# Mutations in a minibinder against a DUF1203 domain-containing protein

A lone tyrosine projects from a loop of the binding site on the target, a DUF1203 domain-containing protein. Near it lie hydrophobic strand residues, with a basic loop and an acidic helix elsewhere in the site. All structures and binding changes reported here were predicted by computation, not observed.

Target sequence: MTSFRLSGLDPAPFAPLFALSDDALAQQHILRMRADSHPGYPCRVSLEDAFEGDVLLLLPFEHLPEASPYRSSGPIFVRQDAPRRVLAPGEVPPYVTRRTISLRVYDDAHQMIAADVVDGPSVGDALRHAFVDPHAAYIHLHNAKRGCFSCRADRIA

Starting 71-residue minibinder: MTLREIFRALFARLSPEDRKEFREEYPEADDDPDGIDPEDLMHMVMYMIRLLRRSGTGADSLREITRELNR

Computed backbone of the complex, before any changes:
């Protein structure tokens, strides 16, 4: 039976950035800030919205760096000291379910072979359906409103 | 500093002409800027940085604002 796993980004590339001064961050087009509300600051590493007072970076991120027409980047939040979230099979967290999601299905050549916009609570069923196609190599979730990258889904057996 | 503090600092640096352009692009910001979702505020902040760079008054605006707000 086809299932899926959602995963946060590897924190390793972001960890050194938190040690930089605000000037050095700004030279890289990165902002350090504190969350002033919850929810609203979705961390791409922990797959959890930050809480008031948490330190975050707002930074450019190339979520699809491959040489294809779909090569793309955009802004993301990453919370300081966020543990990488790798969810249980079929688990969809509130980070996803509280939002409207644009699903983008890619094949091994990094071509978008299917797409849909679904309500967050329906994402689990939509991912299972999309992964029935053996050409579906991975799926990117984007927050549908502004189109920012959210997380990656992979098939699991 | 918070994203709302950054927003206010950037908006204060816009010329009257650039404020008008910003409000035309983001009319929701006039109604309740404190009630705006942070992901929307993020987009508005990035837009204002672009306006400041275009006008020549924002060459290092992000660095300058960061220093001022973290004093």
């Amino acid at each position: 039976m086809t299932s899926f796993r959602l995963s946060g980004l590897d924190p390793a590339p972001f960890a050194p950035l938190f040690a930089l001064s605000d000037d050095a961050l700004a030279q890289q087009h990165i902002l350090r800030m504190r969350a002033d509300s919850h929810p609203g600051y979705p961390c791409r590493v922990s797959l959890e919205d930050a809480f008031e007072g948490d330190v975050l970076l707002l930074l450019p991120f190339e979520h699809l760096p491959e040489a294809s027409p779909y090569r793309s980047s955009g802004p993301i939040f990453v919370r300081q000291d966020a543990p990488r979230r790798v969810l249980a099979p079929g688990e969809v967290p509130p980070y996803v379910t509280r939002r409207t999601i644009s699903l983008r299905v890619y094949d091994d050549a990094h071509q978008m072979i299917a797409a849909d916009v679904v309500d967050g609570p329906s994402v689990g069923d939509a991912l299972r359906h999309a992964f029935v196609d053996p050409h579906a190599a991975y799926i990117h979730l984007h927050n549908a409103k502004r189109g920012c990258f959210s997380c990656r889904a992979d098939r699991i057996a | 500093m918070t994203l709302r503090e950054i927003f206010r600092a950037l908006f204060a640096r816009l010329s009257p002409e650039d404020r008008k352009e910003f409000r035309e692009e983001y009319p929701e910001a006039d109604d309740d800027p404190d009630g705006i979702d942070p992901e929307d505020l993020m987009h508005m902040v990035m837009y204002m940085i672009r306006l400041l760079r275009r006008s020549g008054t924002g060459a290092d605006s992000l660095r300058e604002i960061t220093r001022e707000l973290n004093r």

Each variant was built on and compared with the baseline, the best design up to that point. Mutated residues always belong to the binder, and mutations were carried forward only where stated.

## 1. M42→Q

Consider M42→Q, which was predicted to leave binding about the same. In helix 3, the methionine had packed against target L58, P75 and F77. Glutamine kept L58 and F77 but lost P75. Its similar length and flexibility may have let it cover enough of this hydrophobic patch despite its polar tip.

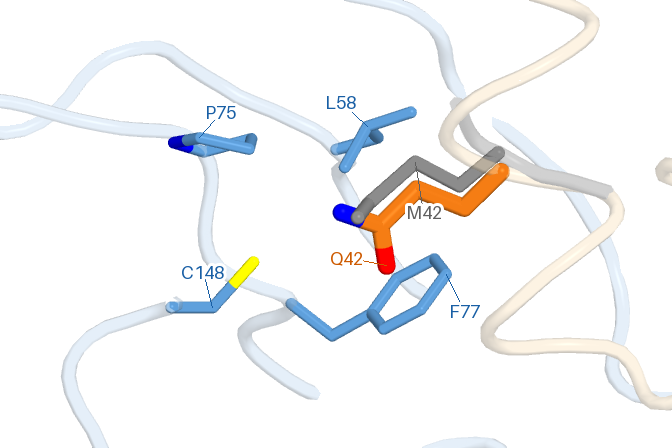
M42→Q beside target L58, P75, F77 and C148, with the old side chain gray, the new one orange and target residues blue. Dashes in these pictures mark polar contacts in a single prediction; the text goes by what most predictions agree on, which may be fewer bonds.

## 2. L3→H + R4→M + N70→S

There was reason to expect that L3→H + R4→M + N70→S would make binding much weaker. In helix 1, L3 had rested on target M33 and Y41, and R4 had formed a salt bridge with target D36. Near the C-terminus, N70 had hydrogen-bonded to target D22. The variant could not be placed reliably on the target, so its contacts were unknown and no single mutation could be blamed.

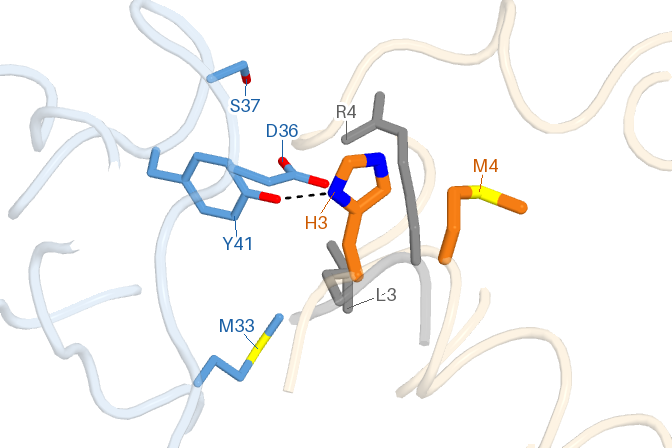
L3→H and R4→M with target M33, D36, S37 and Y41.

## 3. R53→T

The R53→T variant's affinity was estimated to be close to that of the baseline. This helix 3 arginine had only grazed target H29, and threonine made no persistent contact. There was apparently little to lose by shortening it.

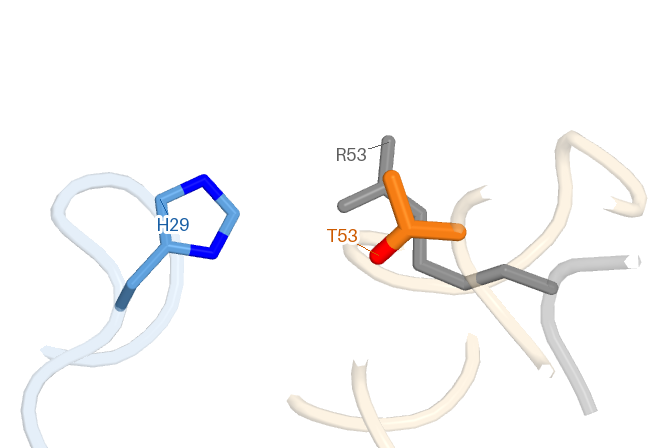
R53→T near target H29.

## 4. M46→H

With M46→H in place, the binder was predicted to hold the target more tightly. The helix 3 methionine had made no lasting contact, whereas histidine packed on target P75, plausibly because a flat ring sits well against proline.

Binder E39 also gained a salt bridge with target R99 and packing on G40, although it approached the like-charged D49. Binder T2 lost its contact with target D36. The benefit may therefore have extended beyond the new ring. This variant became the baseline.

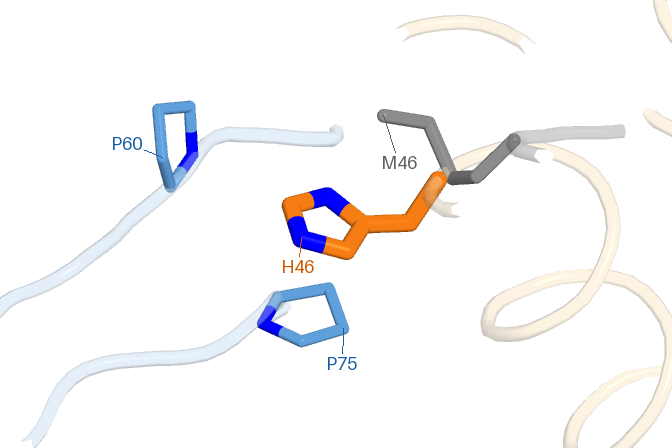
M46→H with target P60 and P75.

## 5. M44→Y

M44→Y, applied to this binder, yielded predicted binding equivalent to the baseline. The helix 3 methionine had just brushed target R146, while tyrosine packed against it and formed a hydrogen bond. The cost of displacing water from the arginine may have offset these added contacts.

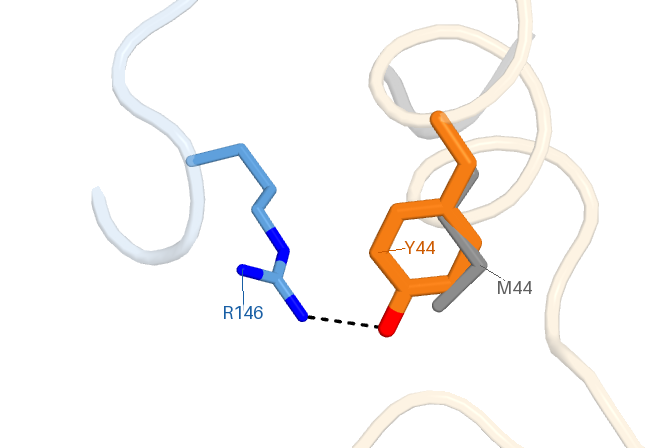
M44→Y beside target R146.

## 6. R4→N + I49→K + R67→M

Consider R4→N + I49→K + R67→M, which worsened predicted binding greatly. R4 and the helix 4 residue R67 had formed salt bridges with target D36 and D23, respectively, and I49 in helix 3 had packed on target H29. No trustworthy binding arrangement emerged. Removing two charge pairs and putting a charge at a packing position could each have contributed.

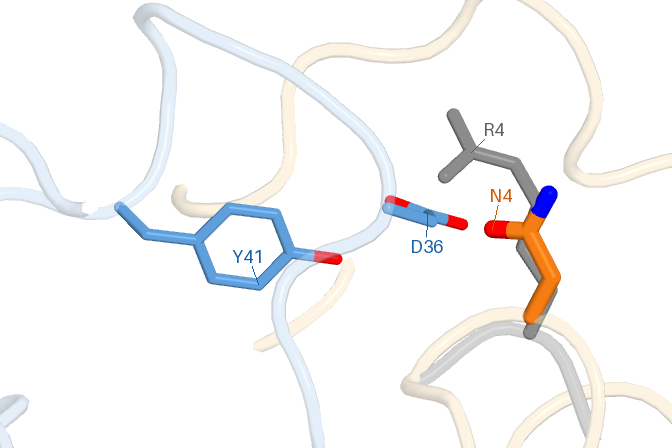
R4→N with target D36 and Y41.

## 7. R63→S

There was reason to expect that R63→S would weaken binding sharply. In the baseline, this helix 4 arginine lay against target D23 and A26, which serine scarcely reached. Binder E39 also lost its contacts with target G40, D49 and R99. The long, positive side chain probably suited the acidic target helix and helped hold the whole binder in position.

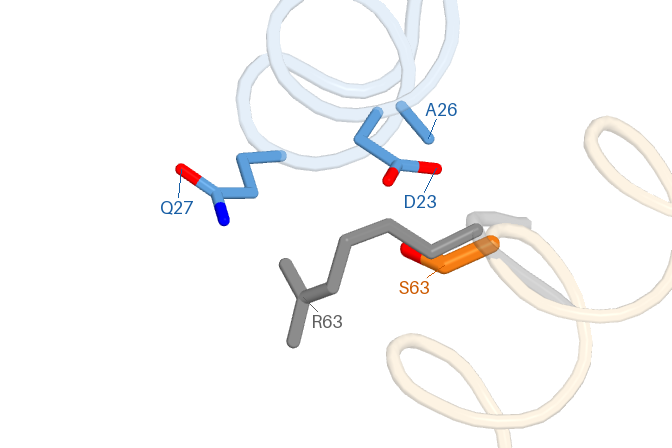
R63→S facing target D23, A26 and Q27.

## 8. L3→H

The L3→H variant's affinity was estimated to be far below that of the baseline. Histidine kept the leucine's contacts with target M33 and Y41 and added F77, while binder I49 gained packing on target L31. The added contacts did not explain the loss. A likely cause was the burial of a polar ring among largely hydrophobic side chains.

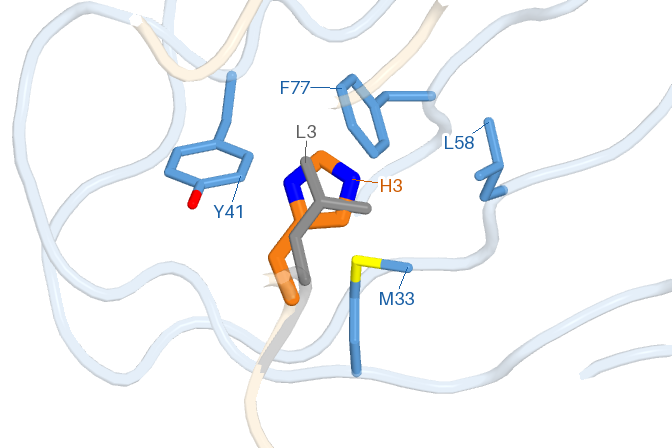
L3→H among target M33, Y41, L58 and F77.

## 9. R53→Y

With R53→Y in place, the binder was predicted to hold the target far more loosely. Like the baseline arginine, tyrosine packed on target H29, and it added a hydrogen bond to the backbone of target A26. However, binder I49 lost its packing on target H29, and binder E39 lost target G40. Since threonine had been tolerated, the rigid, bulky ring may have displaced more useful contacts.

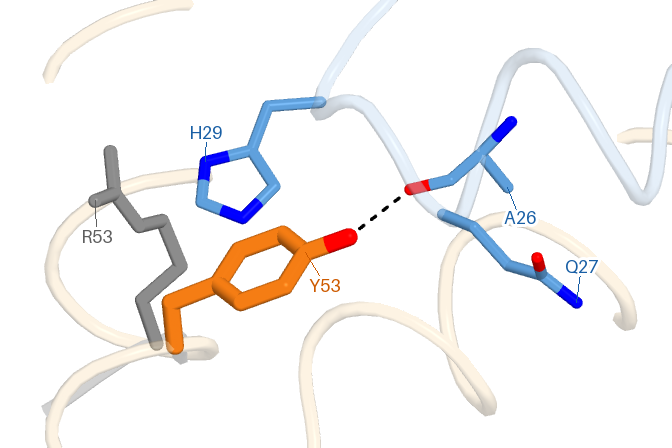
R53→Y with target A26, Q27 and H29.

## 10. L3→I

L3→I, applied to this binder, yielded tighter predicted binding. Isoleucine retained target M33 and Y41 and reached F77, and binder D40 gained packing on target R146. Histidine had touched the same three residues with the opposite result, suggesting that this pocket rewarded a well-fitting nonpolar side chain. The mutation joined M46→H in the baseline.

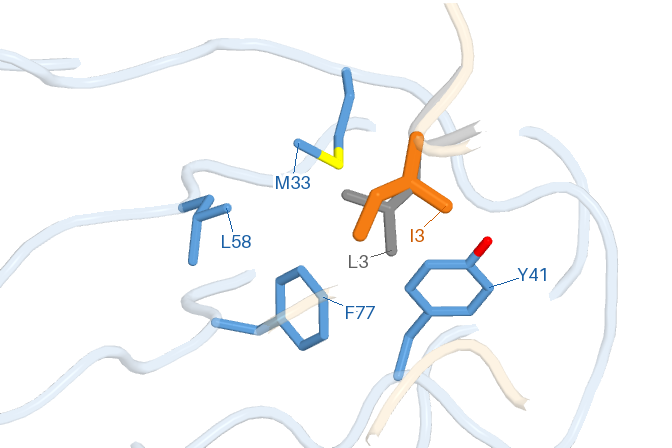
L3→I among target M33, Y41, L58 and F77.

## 11. T66→M

Consider T66→M, which worsened predicted binding. The helix 4 threonine had packed on target D22, and methionine kept that contact while extending to target L31. The contacts offered no clear explanation, though a small polar residue may have been a better neighbor for the aspartate.

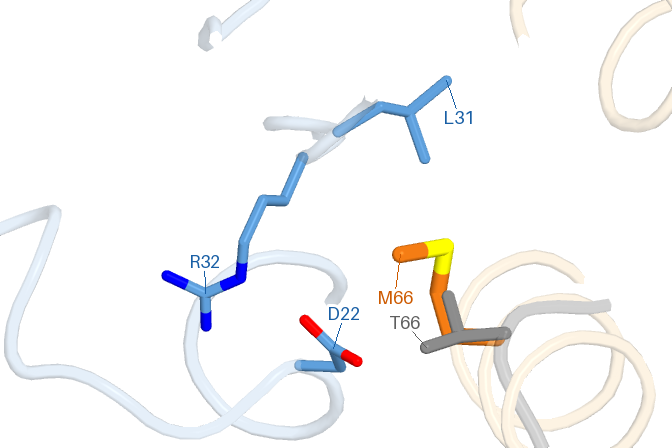
T66→M with target D22, L31 and R32.

## 12. D37→S

There was reason to expect that D37→S would make binding neither stronger nor weaker. Neither residue made sustained contact with the target from this loop before helix 3, which was consistent with the charge being dispensable for binding.

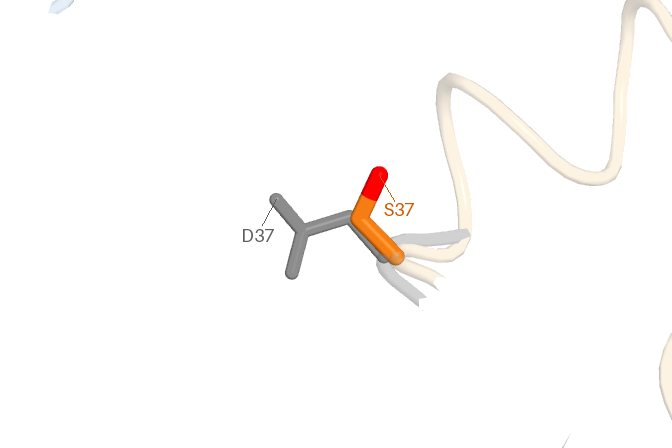
D37→S, with no target residue close enough to be drawn.

## 13. M1→P + S55→R + G58→A

The affinity of the M1→P + S55→R + G58→A variant was estimated to be higher than that of the baseline. Proline preserved the N-terminal backbone hydrogen bond with target R34. Position 55 in helix 3 remained without steady contact, and position 58 in helix 4 still only skimmed target H29.

Elsewhere, binder T2 regained target D36, and binder R53 formed a hydrogen bond to target H29. Proline may have stiffened the terminus and alanine may have stabilized its helix, but no mutation was tested alone. All three entered the baseline.

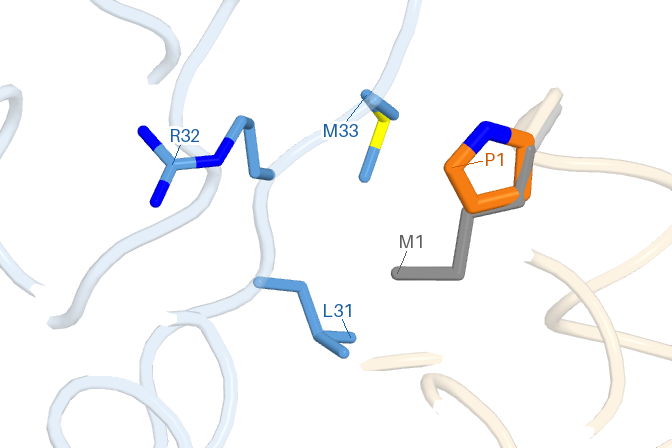
M1→P beside target L31, R32 and M33.

## 14. S15→E + M44→Y + I49→T

With S15→E + M44→Y + I49→T in place, the binder was predicted to hold the target much more loosely. Loop position 15 had no stable contact before or after, and Y44 again packed on and hydrogen-bonded to target R146. I49 had packed on target H29 and L31, but threonine made only marginal contact with H29. Binder R63 also lost target A26. The lost packing was a plausible cause, although this variant could not separate the mutations.

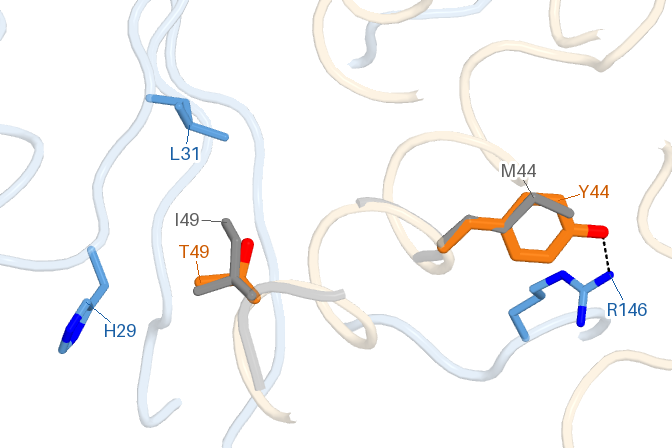
I49→T and M44→Y with target H29, L31 and R146.

## 15. P1→K + R4→A + E39→A

P1→K + R4→A + E39→A, applied to this binder, yielded looser predicted binding. Lysine kept the backbone bond with target R34, adding a salt bridge to D22 and a hydrogen bond to the R32 backbone. Alanine at position 4 gave up the salt bridge with target D36. Alanine at position 39 in helix 3 lost the salt bridge with target R99 and packing on P42, and barely reached G40. Together these losses apparently outweighed both the lysine's gains and any relief of repulsion from target D49.

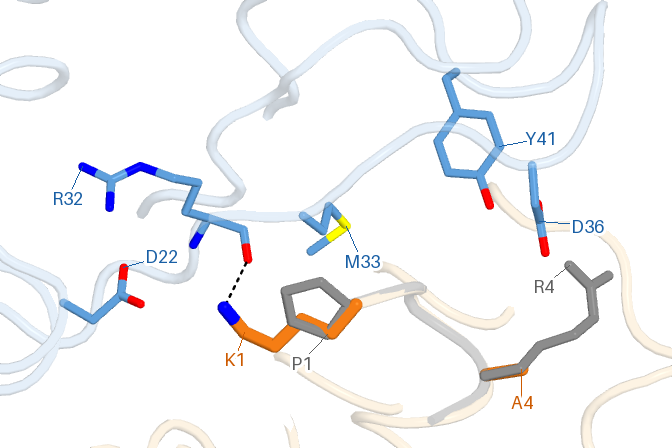
P1→K and R4→A with target D22, R32, M33, D36 and Y41.

## 16. R53→A

Consider R53→A, which left predicted binding essentially unchanged. The arginine's hydrogen bond and packing with target H29 gave way to a glancing contact, while binder A58 now packed on that histidine, perhaps compensating. Position 53 thus accepted both small residues tried, unlike tyrosine.

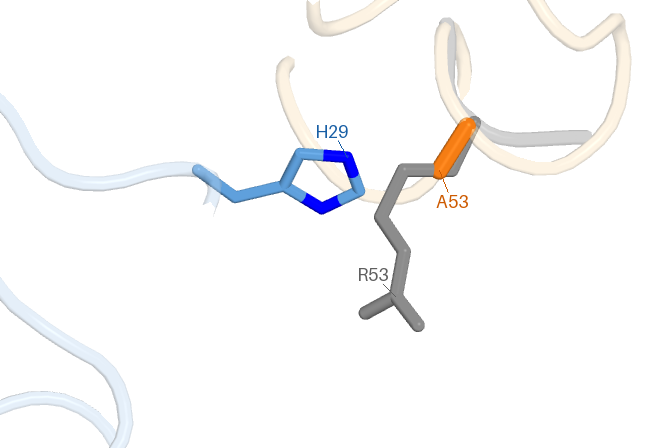
R53→A near target H29.

## 17. I36→H

There was reason to expect that I36→H would have little effect on binding. Neither side chain engaged the target consistently from this loop. Binder R63 lost its packing on target A26, suggesting that this contact alone was not decisive.

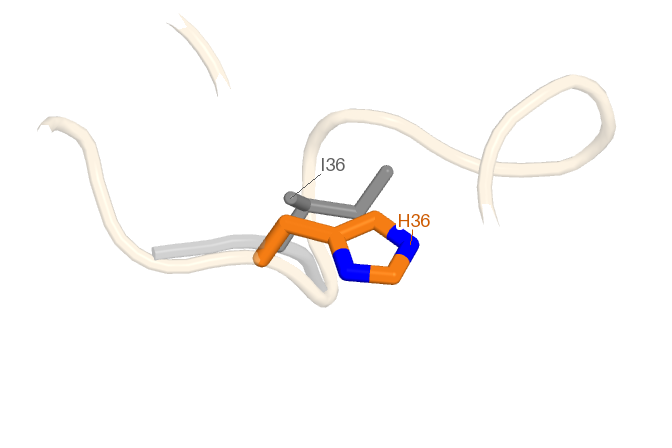
I36→H, with no target residue near enough to be drawn.

## 18. I49→T

The I49→T variant's affinity was estimated to be lower than that of the baseline. The smaller, more polar threonine lost target L31 and hardly touched H29, and binder R63 again lost target A26. This pointed to a need for hydrophobic bulk at position 49. The decline was milder than in variant 14, so this mutation probably explained only part of that result.

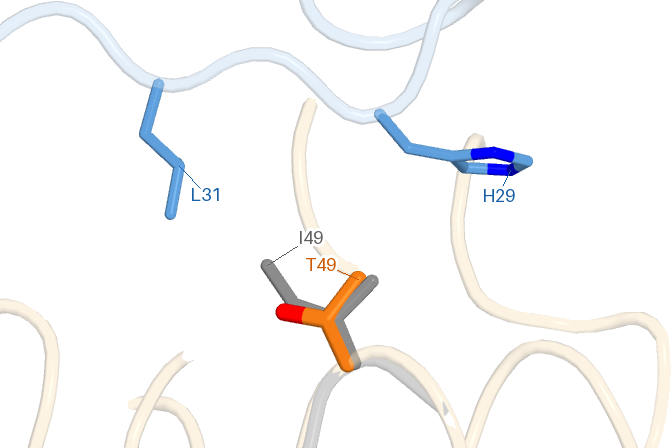
I49→T with target H29 and L31.

## The best design and what the target favors

Variant 13 was the best overall, carrying M1→P + L3→I + M46→H + S55→R + G58→A. Its predicted binding was far better than that of the starting design, and its interface was modelled with confidence.

Final sequence: PTIREIFRALFARLSPEDRKEFREEYPEADDDPDGIDPEDLMHMVHYMIRLLRRRGTAADSLREITRELNR

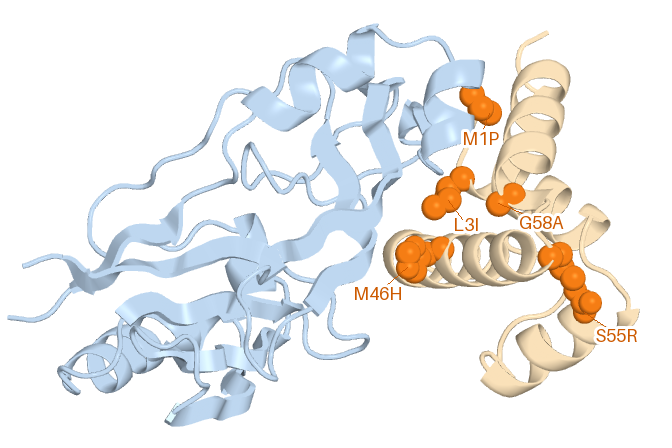
The final complex, with the target pale blue, the binder pale orange and side chains that differ from the start shown as orange spheres.

The predictions favored nonpolar packing against the target's hydrophobic residues, with binder I3 on target M33, Y41 and F77, and binder I49 on target H29 and L31. They also favored a histidine ring at binder position 46 against target P75. Binder M42 covered the neighboring patch around target L58 and F77, although glutamine served about as well.

Around this core, the models favored keeping the long, basic binder R63 against the target's acidic helix. The best design also paired binder R4 and R67 with target D36 and D23, binder E39 with target R99, and binder E28 and D40 with the basic loop at target R146. None of these pairs was tested by a single mutation.

The predictions argued against histidine at binder position 3, threonine at 49, tyrosine at 53, serine at 63 and methionine at 66. Positions 36, 37 and 44 tolerated the single substitutions tried, and 53 tolerated small residues. Added contacts helped predicted binding only in some cases, apparently when the new side chain suited its surroundings and preserved nearby packing.